# Nanobody variants against an AsnC/Lrp ligand binding domain protein

The target was the transcription regulator AsnC/Lrp ligand binding domain-containing protein from Polymorphobacter.

Target sequence: MQTFFIFVSCRRGQTYTVGRAILKEVPGVKEVSSISGKWDLLVQLAVDEARDVGELINERLAAIEGIRKTKTLVAYYVYNPEDVFF

Starting nanobody, numbered sequentially: QVQLQESGGGLVQTGGSLRLSCKASGRTSSIKSMAWSRQAPGKQREFVASIIWENGDAYYSGSVKGRFTVSRDNAKETVYLQMNDLKPEDSAVYYCAAMDEDVLSNDPDDYAYWGRGTQVTVSS

Computed backbone of the complex, before any changes:
């Protein structure tokens, strides 16, 4: 599994609709959060390493009406509560 | 300081193919991602594709997805854009860009370094 974080900016008034569309249309989405600041949504995407993340972004995410810009970060490591002992 | 030099542009018929190259020179160790953008006369600059230098992960605009492929050769410090099934609307000056972050971005304002561009003309 490889994790990606995608910041999404949306057209005015379309953040809720876009967030729901991302959950429905993009396989591997773990969470979609409405956030403060420059970006409207933060998407956590987890994909099998055999799957092309470029395909997900370019075919599924890009097809959603109301998205203006995206910035995708690669998660090199996901720290979990179980990683802390004592 | 990073310099970028594009090459490989030219005239091609609809349905044809071209391969653009972008060679980086100077302080290239700071480059972590690169992108291609294009600008047609009278239009704003348009994102085409981006790639993470280290691992080759790529992102494409919807208008070129399935037809264009971005790739890199780290040993030659070069990024390529393979353009297949070219259409007249692909005619533009193509620019190479680079930044010091390992992200996939479609925002030209994220890129600090830009080449001078190479002309691609697709005839009908």
């Amino acid at each position: 599994m490889q994790t990606f974080f995608i910041f999404v900016s949306c057209r005015r008034g379309q953040t809720y609709t876009v967030g729901r569309a991302i959950l429905k249309e993009v396989p591997g989405v773990k969470e979609v959060s409405s956030i403060s600041g420059k970006w409207d949504l933060l998407v956590q995407l987890a994909v099998d390493e055999a799957r092309d993340v470029g395909e997900l972004i370019n075919e599924r995410l890009a097809a959603i009406e109301g998205i203006r810009k995206t910035k995708t970060l690669v998660a090199y490591y996901v720290y979990n509560p179980e990683d802390v002992f004592f | 300081q990073v310099q970028l030099q594009e090459s490989g542009g030219g005239l091609v018929q609809t349905g044809g193919s071209l391969r653009l190259s972008c060679k980086a020179s100077g302080r290239t160790s700071s480059i972590k991602s690169m992108a291609w953008s294009r600008q047609a006369p009278g239009k704003q600059r348009e994102f085409v594709a981006s790639i993470i230098w280290e691992n080759g992960d790529a992102y494409y605009s919807g208008s070129v997805k399935g037809r264009f492929t971005v790739s890199r050769d780290n040993a030659k410090e070069t990024v390529y854009l393979q353009m297949n099934d070219l259409k007249p609307e692909d005619s533009a000056v193509y620019y190479c860009a680079a930044m010091d972050e390992d992200v996939l971005s479609n925002d030209p304002d994220d890129y600090a370094y830009w080449g001078r561009g190479t002309q691609v003309t697709v005839s009908s």

All structures and binding outcomes were computed from models of the complex, not measured.

## Round 1: D57W/Y59M

D57W/Y59M, in the binder's CDR2, was predicted to boost binding and became the parent sequence. The starting nanobody had no reliable placement on the target. Now W57 lay against target strand residues F4 and V74, and M59 against target helix residue I57. Replacing a carboxylate with an indole plausibly suited this hydrophobic patch, although the two changes were not tested separately.

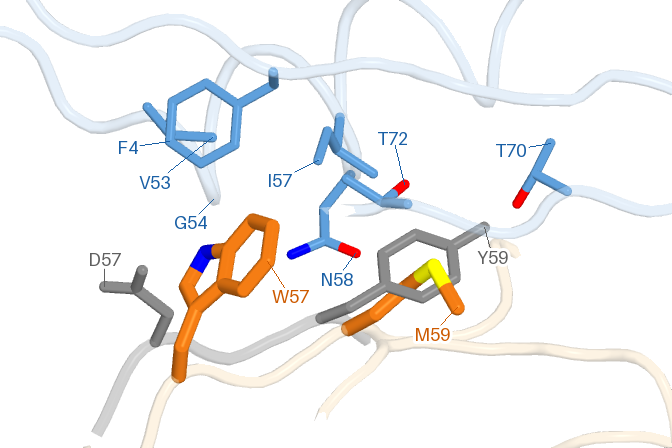
D57W/Y59M near target F4, I57 and T72, with old side chains gray, new ones orange and target residues blue. The close-ups each come from a single predicted structure, whose polar contacts are dashed; the discussion ignores those that don't recur across predictions.

## Round 2: E101D/D102Y/L104I/S105A

With E101D/D102Y/L104I/S105A in CDR3, the modelled interaction became much weaker. In the parent, E101 formed a salt bridge with target K71, D102 hydrogen-bonded to target Y76, L104 paired its backbone with target T72, and S105 grazed target T70. The variant could not be placed reliably. Aspartate at 101 kept the charge but may have lacked the reach.

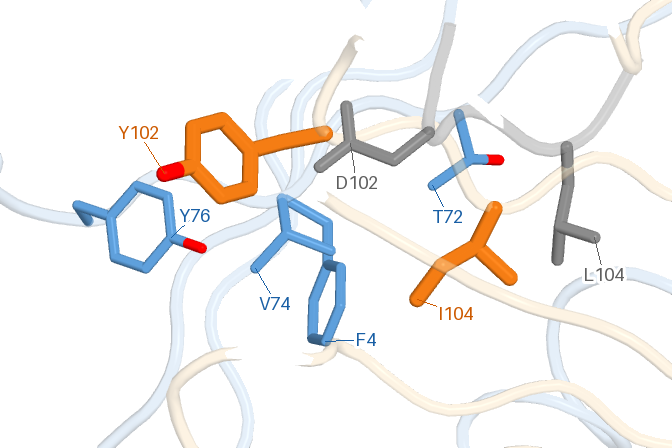
D102Y/L104I beside target T72, V74 and Y76.

## Round 3: W57V/E101Y/D102L/L104T

W57V/E101Y/D102L/L104T was predicted to diminish binding greatly, and the binding mode became uncertain. Valine offered far less surface than the tryptophan that had covered target F4 and V74. The acidic partners of target K71 and Y76 at binder positions 101 and 102 were also removed, so either CDR could have been responsible.

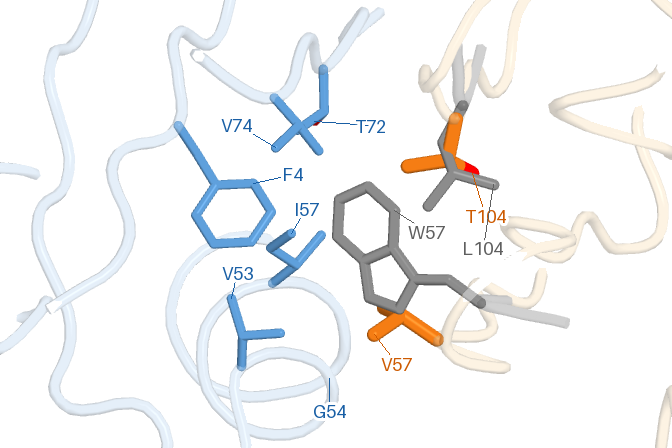
W57V/L104T near target F4, T72 and V74.

## Round 4: E101D/L104Q/S105D/N106G

E101D/L104Q/S105D/N106G made the modelled interaction far weaker, leaving no dependable complex. The parent's N106 had rested against target K69 and hydrogen-bonded to the backbone of T70. Glycine has no side chain for such contacts and may have loosened the loop, while the acid facing target K71 was again shortened.

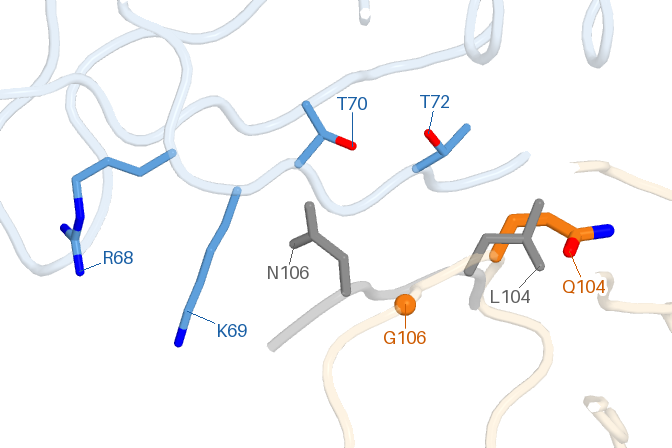
L104Q/N106G alongside target K69, T70 and T72.

## Round 5: L104V/N106A

L104V/N106A was predicted to diminish binding, though less severely than the preceding variants. Its position on the target was unresolved. Valine retained the backbone groups that L104 had used to bond with target T72, but alanine lacked the amide that N106 had presented near target K69 and T70. Smaller side chains may have supported this stretch less well.

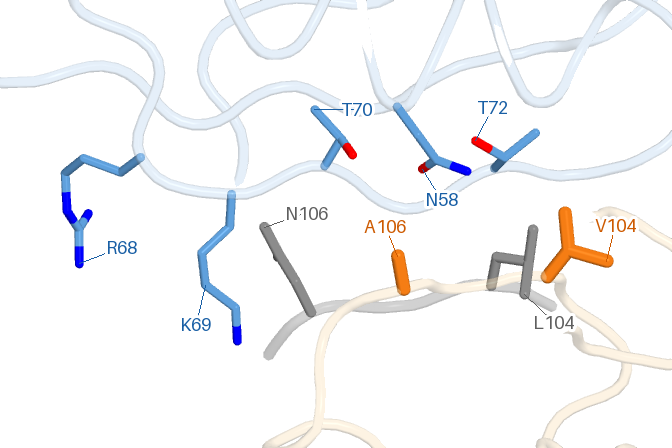
L104V/N106A next to target K69, T70 and T72.

## Round 6: D102R/L104P/N106A/D110G

After D102R/L104P/N106A/D110G, the modelled interaction was much weaker, with no trustworthy placement. Proline lacks the backbone NH used in strand pairing, a likely liability opposite target T72. Glycine at binder position 110 removed a salt bridge partner of target K71, and arginine reversed the charge of the residue that had bonded to target Y76.

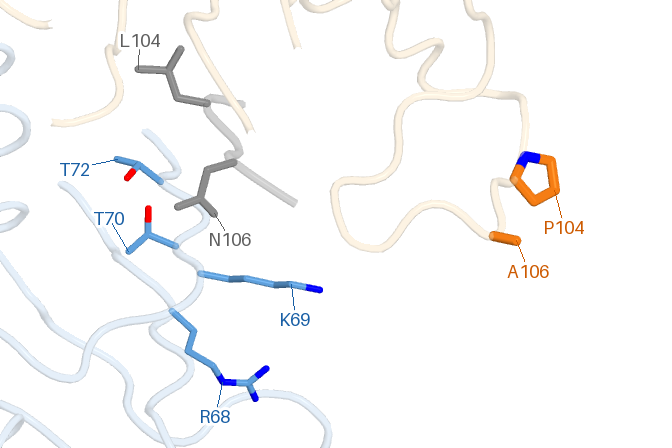
L104P/N106A, overlaid on the parent's pose, near target K69, T70 and T72.

## Round 7: E101A/L104T/N106K/D110Y

A large drop in binding was predicted for E101A/L104T/N106K/D110Y, whose docking was uncertain. Both E101 and D110 had formed salt bridges with target K71, and both became neutral. Lysine also replaced the asparagine beside target K69. Together these changes probably spoiled the charge match with the lysine-bearing strand.

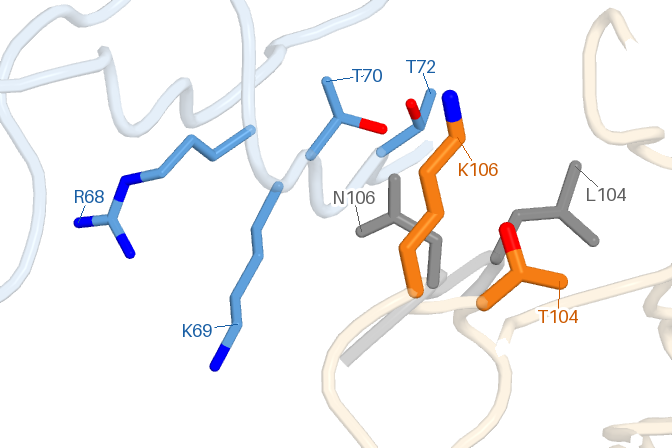
L104T/N106K, superimposed on the parent's pose, by target K69, T70 and T72.

## Round 8: S105V/D107V/D109I/D110F

S105V/D107V/D109I/D110F weakened the modelled interaction sharply, and no clear binding mode emerged. In the parent, D107 formed salt bridges with target K38 and K69, D109 brushed target K69, and D110 paired with target K71. Hydrophobic replacements could not balance these lysines, a plausible reason for the loss.

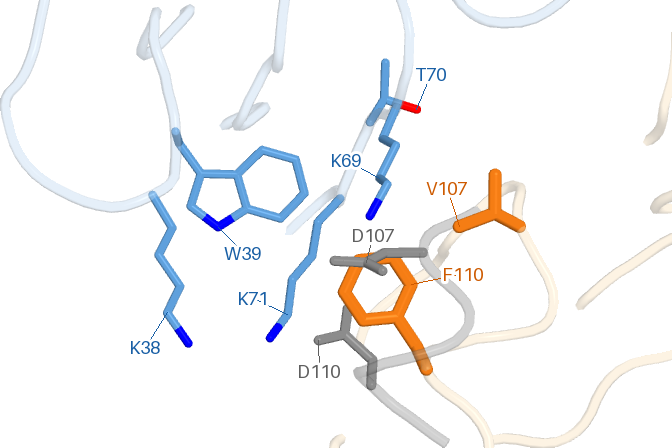
D107V/D110F near target K38, K69 and K71.

## Round 9: W57I/M59H/N106Y/D110Y

W57I/M59H/N106Y/D110Y was predicted to diminish binding substantially and gave no reliable complex. In CDR2, a smaller residue replaced the tryptophan on target F4 and V74, and a more polar one replaced the methionine on target I57. In CDR3, tyrosines took the place of the polar partners of target T70 and K71. The effects could not be separated.

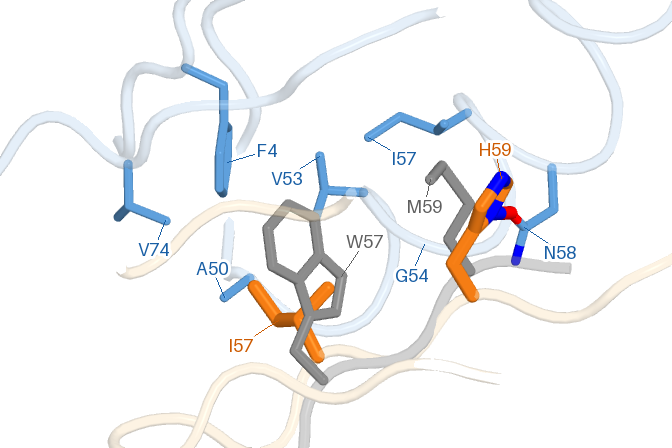
W57I/M59H near target F4, I57 and V74.

## Round 10: E101I/V103Y/S105P/N106Q

The changes E101I/V103Y/S105P/N106Q left the modelled interaction far weaker and the binder's placement in doubt. Isoleucine could not replace the salt bridge from E101 to target K71. Tyrosine may have been too bulky where V103 had nestled against target K71 and L73, and proline may have distorted the backbone running along the target strand.

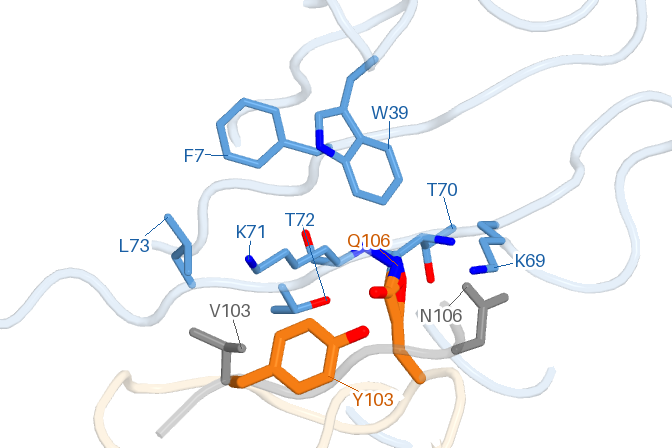
V103Y/N106Q beside target T70, K71 and L73.

## Round 11: V103S/L104F/S105M/N106S

V103S/L104F/S105M/N106S was predicted to boost binding and became the new parent sequence. F104 kept the backbone bond to target T72 and added side-chain contact with T72 and V74. S103 still touched target K71, though no longer L73, and M105 also lay against K71. S106 gave up the contact with target K69 but hydrogen-bonded to both the backbone and side chain of T70, including a backbone-to-backbone bond. Extended strand pairing and added nonpolar contact probably helped, though no single change could be credited.

Elsewhere, binder F47 met target N58, binder N55 replaced D102 in bonding to target Y76, and the salt bridge to target K69 passed from D107 to D110. The backbone bond from binder Y60 to target N58 was lost.

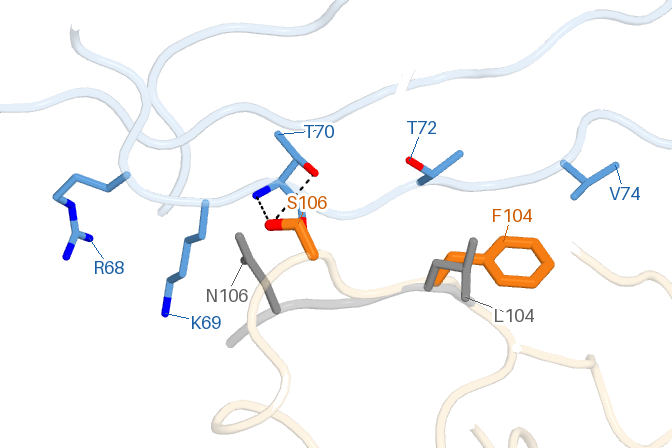
L104F/N106S along target T70, T72 and V74.

## Round 12: I52L/E54S/M59N/A112D

With I52L/E54S/M59N/A112D, the modelled interaction became much stronger, and the variant was carried forward as the parent. E54 had made no lasting contact, whereas S54 lay against target Y76 and hydrogen-bonded to it. N59 exchanged methionine's contacts with target G54 and I57 for a hydrogen bond to target N58. L52 only skimmed target V74, and D112, like the alanine before it, had no persistent partner.

Binder W57 also reached target T72, Y60 regained its bond to target N58, and K65 formed a salt bridge with target E59. Binder N55 lost its bond to target Y76, and F104 its contact with target V74. The new polar contacts at 54 and 59 offered the likeliest explanation, but neither was isolated.

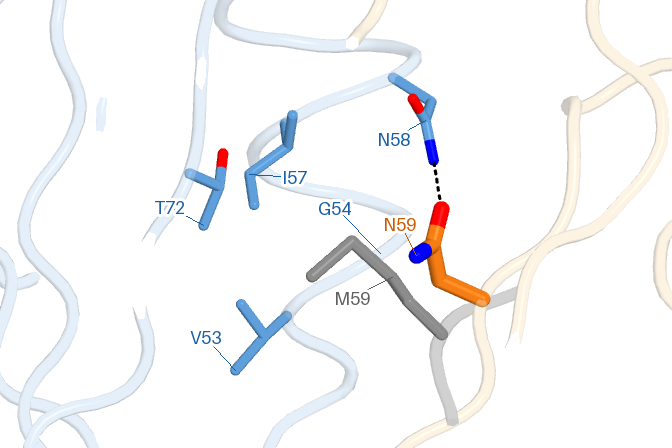
M59N beside target G54, I57 and N58.

## Round 13: W57F/N59Y/S103W/M105S

W57F/N59Y/S103W/M105S was predicted to diminish binding greatly, with no credible placement. The parent's W57 spanned target F4, I57, T72 and V74, which a smaller ring might cover less fully. Tyrosine replaced the amide bonded to target N58. Of the binder residues touching target K71, position 103 grew much larger and 105 shrank, possibly upsetting the fit.

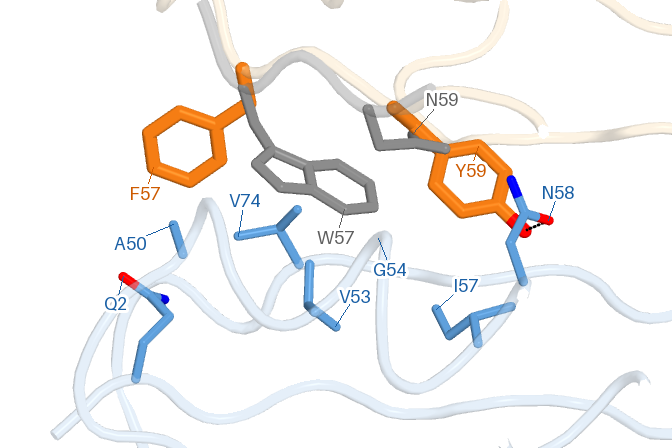
W57F/N59Y near target I57, N58 and V74.

## Round 14: D102N/D107S

D102N/D107S produced a much weaker modelled interaction and an uncertain binding mode. In this parent, D102 hydrogen-bonded to target Y76 and D107 rested against target K69. Both replacements could still form hydrogen bonds, so the loss of negative charge may have mattered, although these contacts alone did not explain so large an effect.

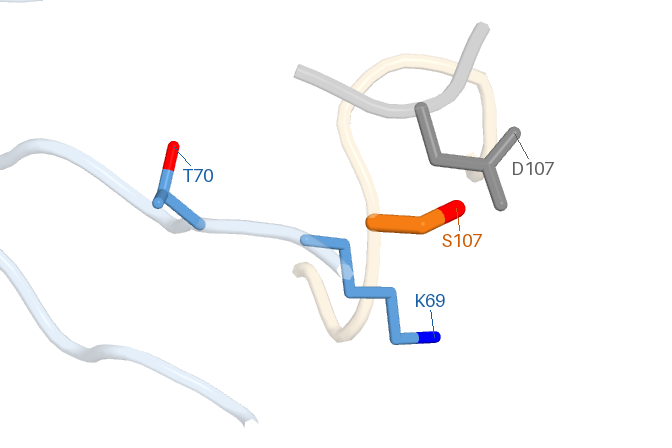
D107S, laid onto the parent's pose, near target K69 and T70.

## Round 15: S54L/N55L

For S54L/N55L, the prediction was greatly diminished binding. L54 lost serine's hydrogen bond and contact with target Y76. L55, replacing an asparagine that had grazed target V74, settled against Y76 but could not hydrogen-bond through its side chain. Binder W57 also lost target T72, and F104 lost target I57, suggesting that the disturbance spread to the aromatic contacts.

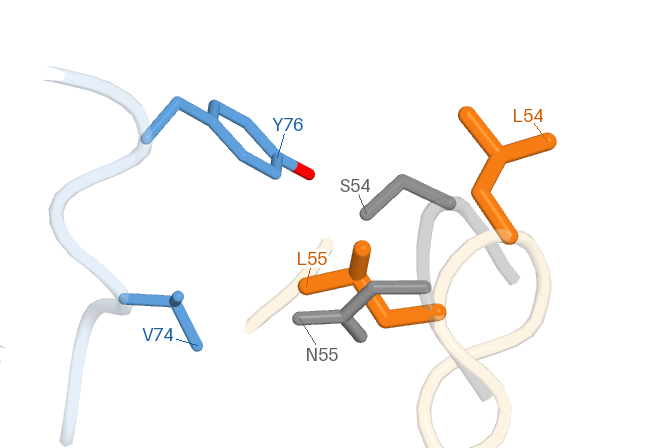
S54L/N55L beside target V74 and Y76.

## Round 16: D102P/F104I

D102P/F104I made the modelled interaction far weaker, and the complex was poorly defined. Proline removed the carboxylate that had bonded to target Y76 and constrained the loop. The parent's F104 contacted target I57, N58 and T72 while pairing with the T72 backbone, and the shorter, β-branched isoleucine may not have bridged helix and strand as well.

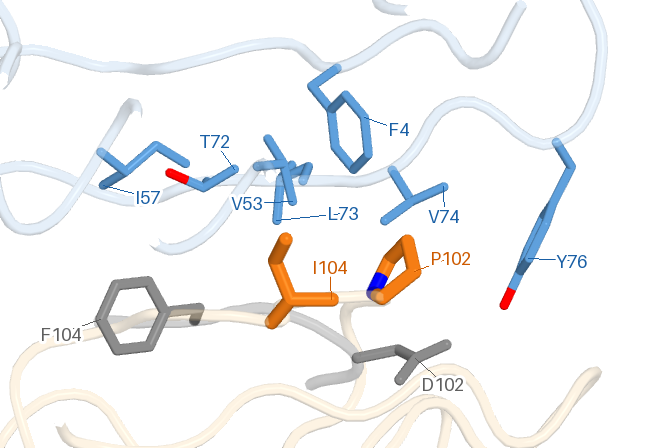
D102P/F104I near target I57, T72 and Y76.

## Round 17: S54L/S106Q

S54L/S106Q was predicted to diminish binding sharply. L54 again made no steady contact with the target. Q106 reached target I57 and hydrogen-bonded to N58 and T70, but lost serine's bonds to the T70 backbone. Binder E101 gained contact with target K71, while the W57–T72, F104–I57 and K65–E59 contacts (binder residue first) disappeared. Both S54L variants fared poorly, which implicated that change without isolating it.

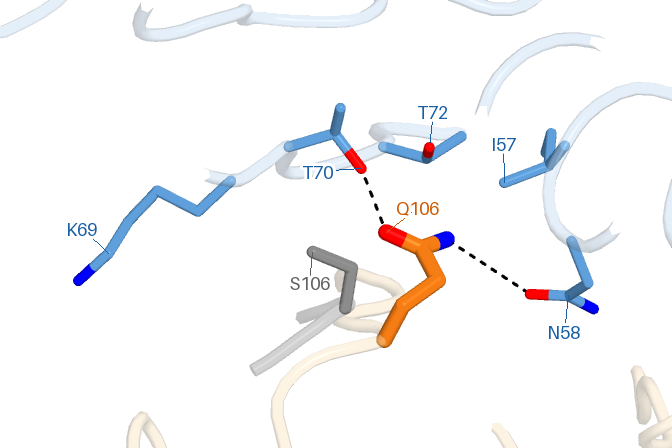
S106Q near target I57, N58 and T70.

## Final design

The best design came from round 12 and combined the changes of rounds 1, 11 and 12. Its modelled interaction was much stronger than that of the starting nanobody, and the interface was predicted with moderate confidence.

Final sequence: QVQLQESGGGLVQTGGSLRLSCKASGRTSSIKSMAWSRQAPGKQREFVASILWSNGWANYSGSVKGRFTVSRDNAKETVYLQMNDLKPEDSAVYYCAAMDEDSFMSDPDDYDYWGRGTQVTVSS

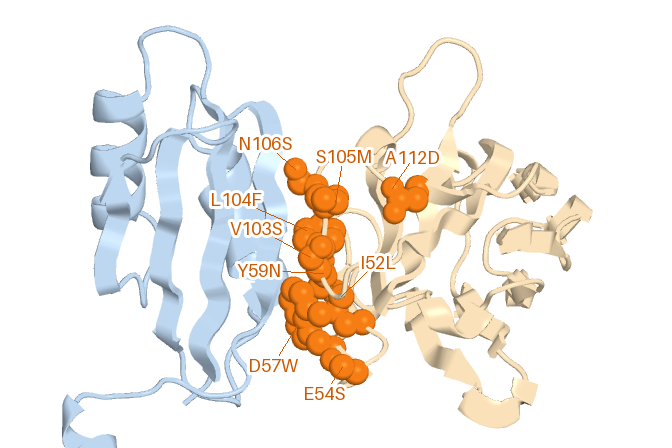
The final complex, with the target pale blue, the binder pale orange and side chains differing from the start as orange spheres.

## What the predictions favored

The predictions favored large aromatics, binder W57 and F104, over the surface formed by target F4, I57, T72 and V74. Along the target strand, they favored backbone pairing from binder 104 to T72 and from a small serine at 106 to T70, with S103 and M105 against target K71. Acidic CDR3 residues complemented the target's lysines, with E101 at K71 and D107 and D110 at K69.

Compact polar side chains suited the edges: binder S54 and D102 at target Y76, and binder N59 at target N58. Framework residues F47 and Y60 also engaged target N58, and K65 paired with target D52 and E59.

Since every variant carried several changes, these preferences remained inferences. The predictions argued against shrinking W57 or F104, removing CDR3 acids, putting proline or bulky aromatics at 102 and 103 or proline at 104 and 105, and replacing the serines at 54 and 106 with longer side chains.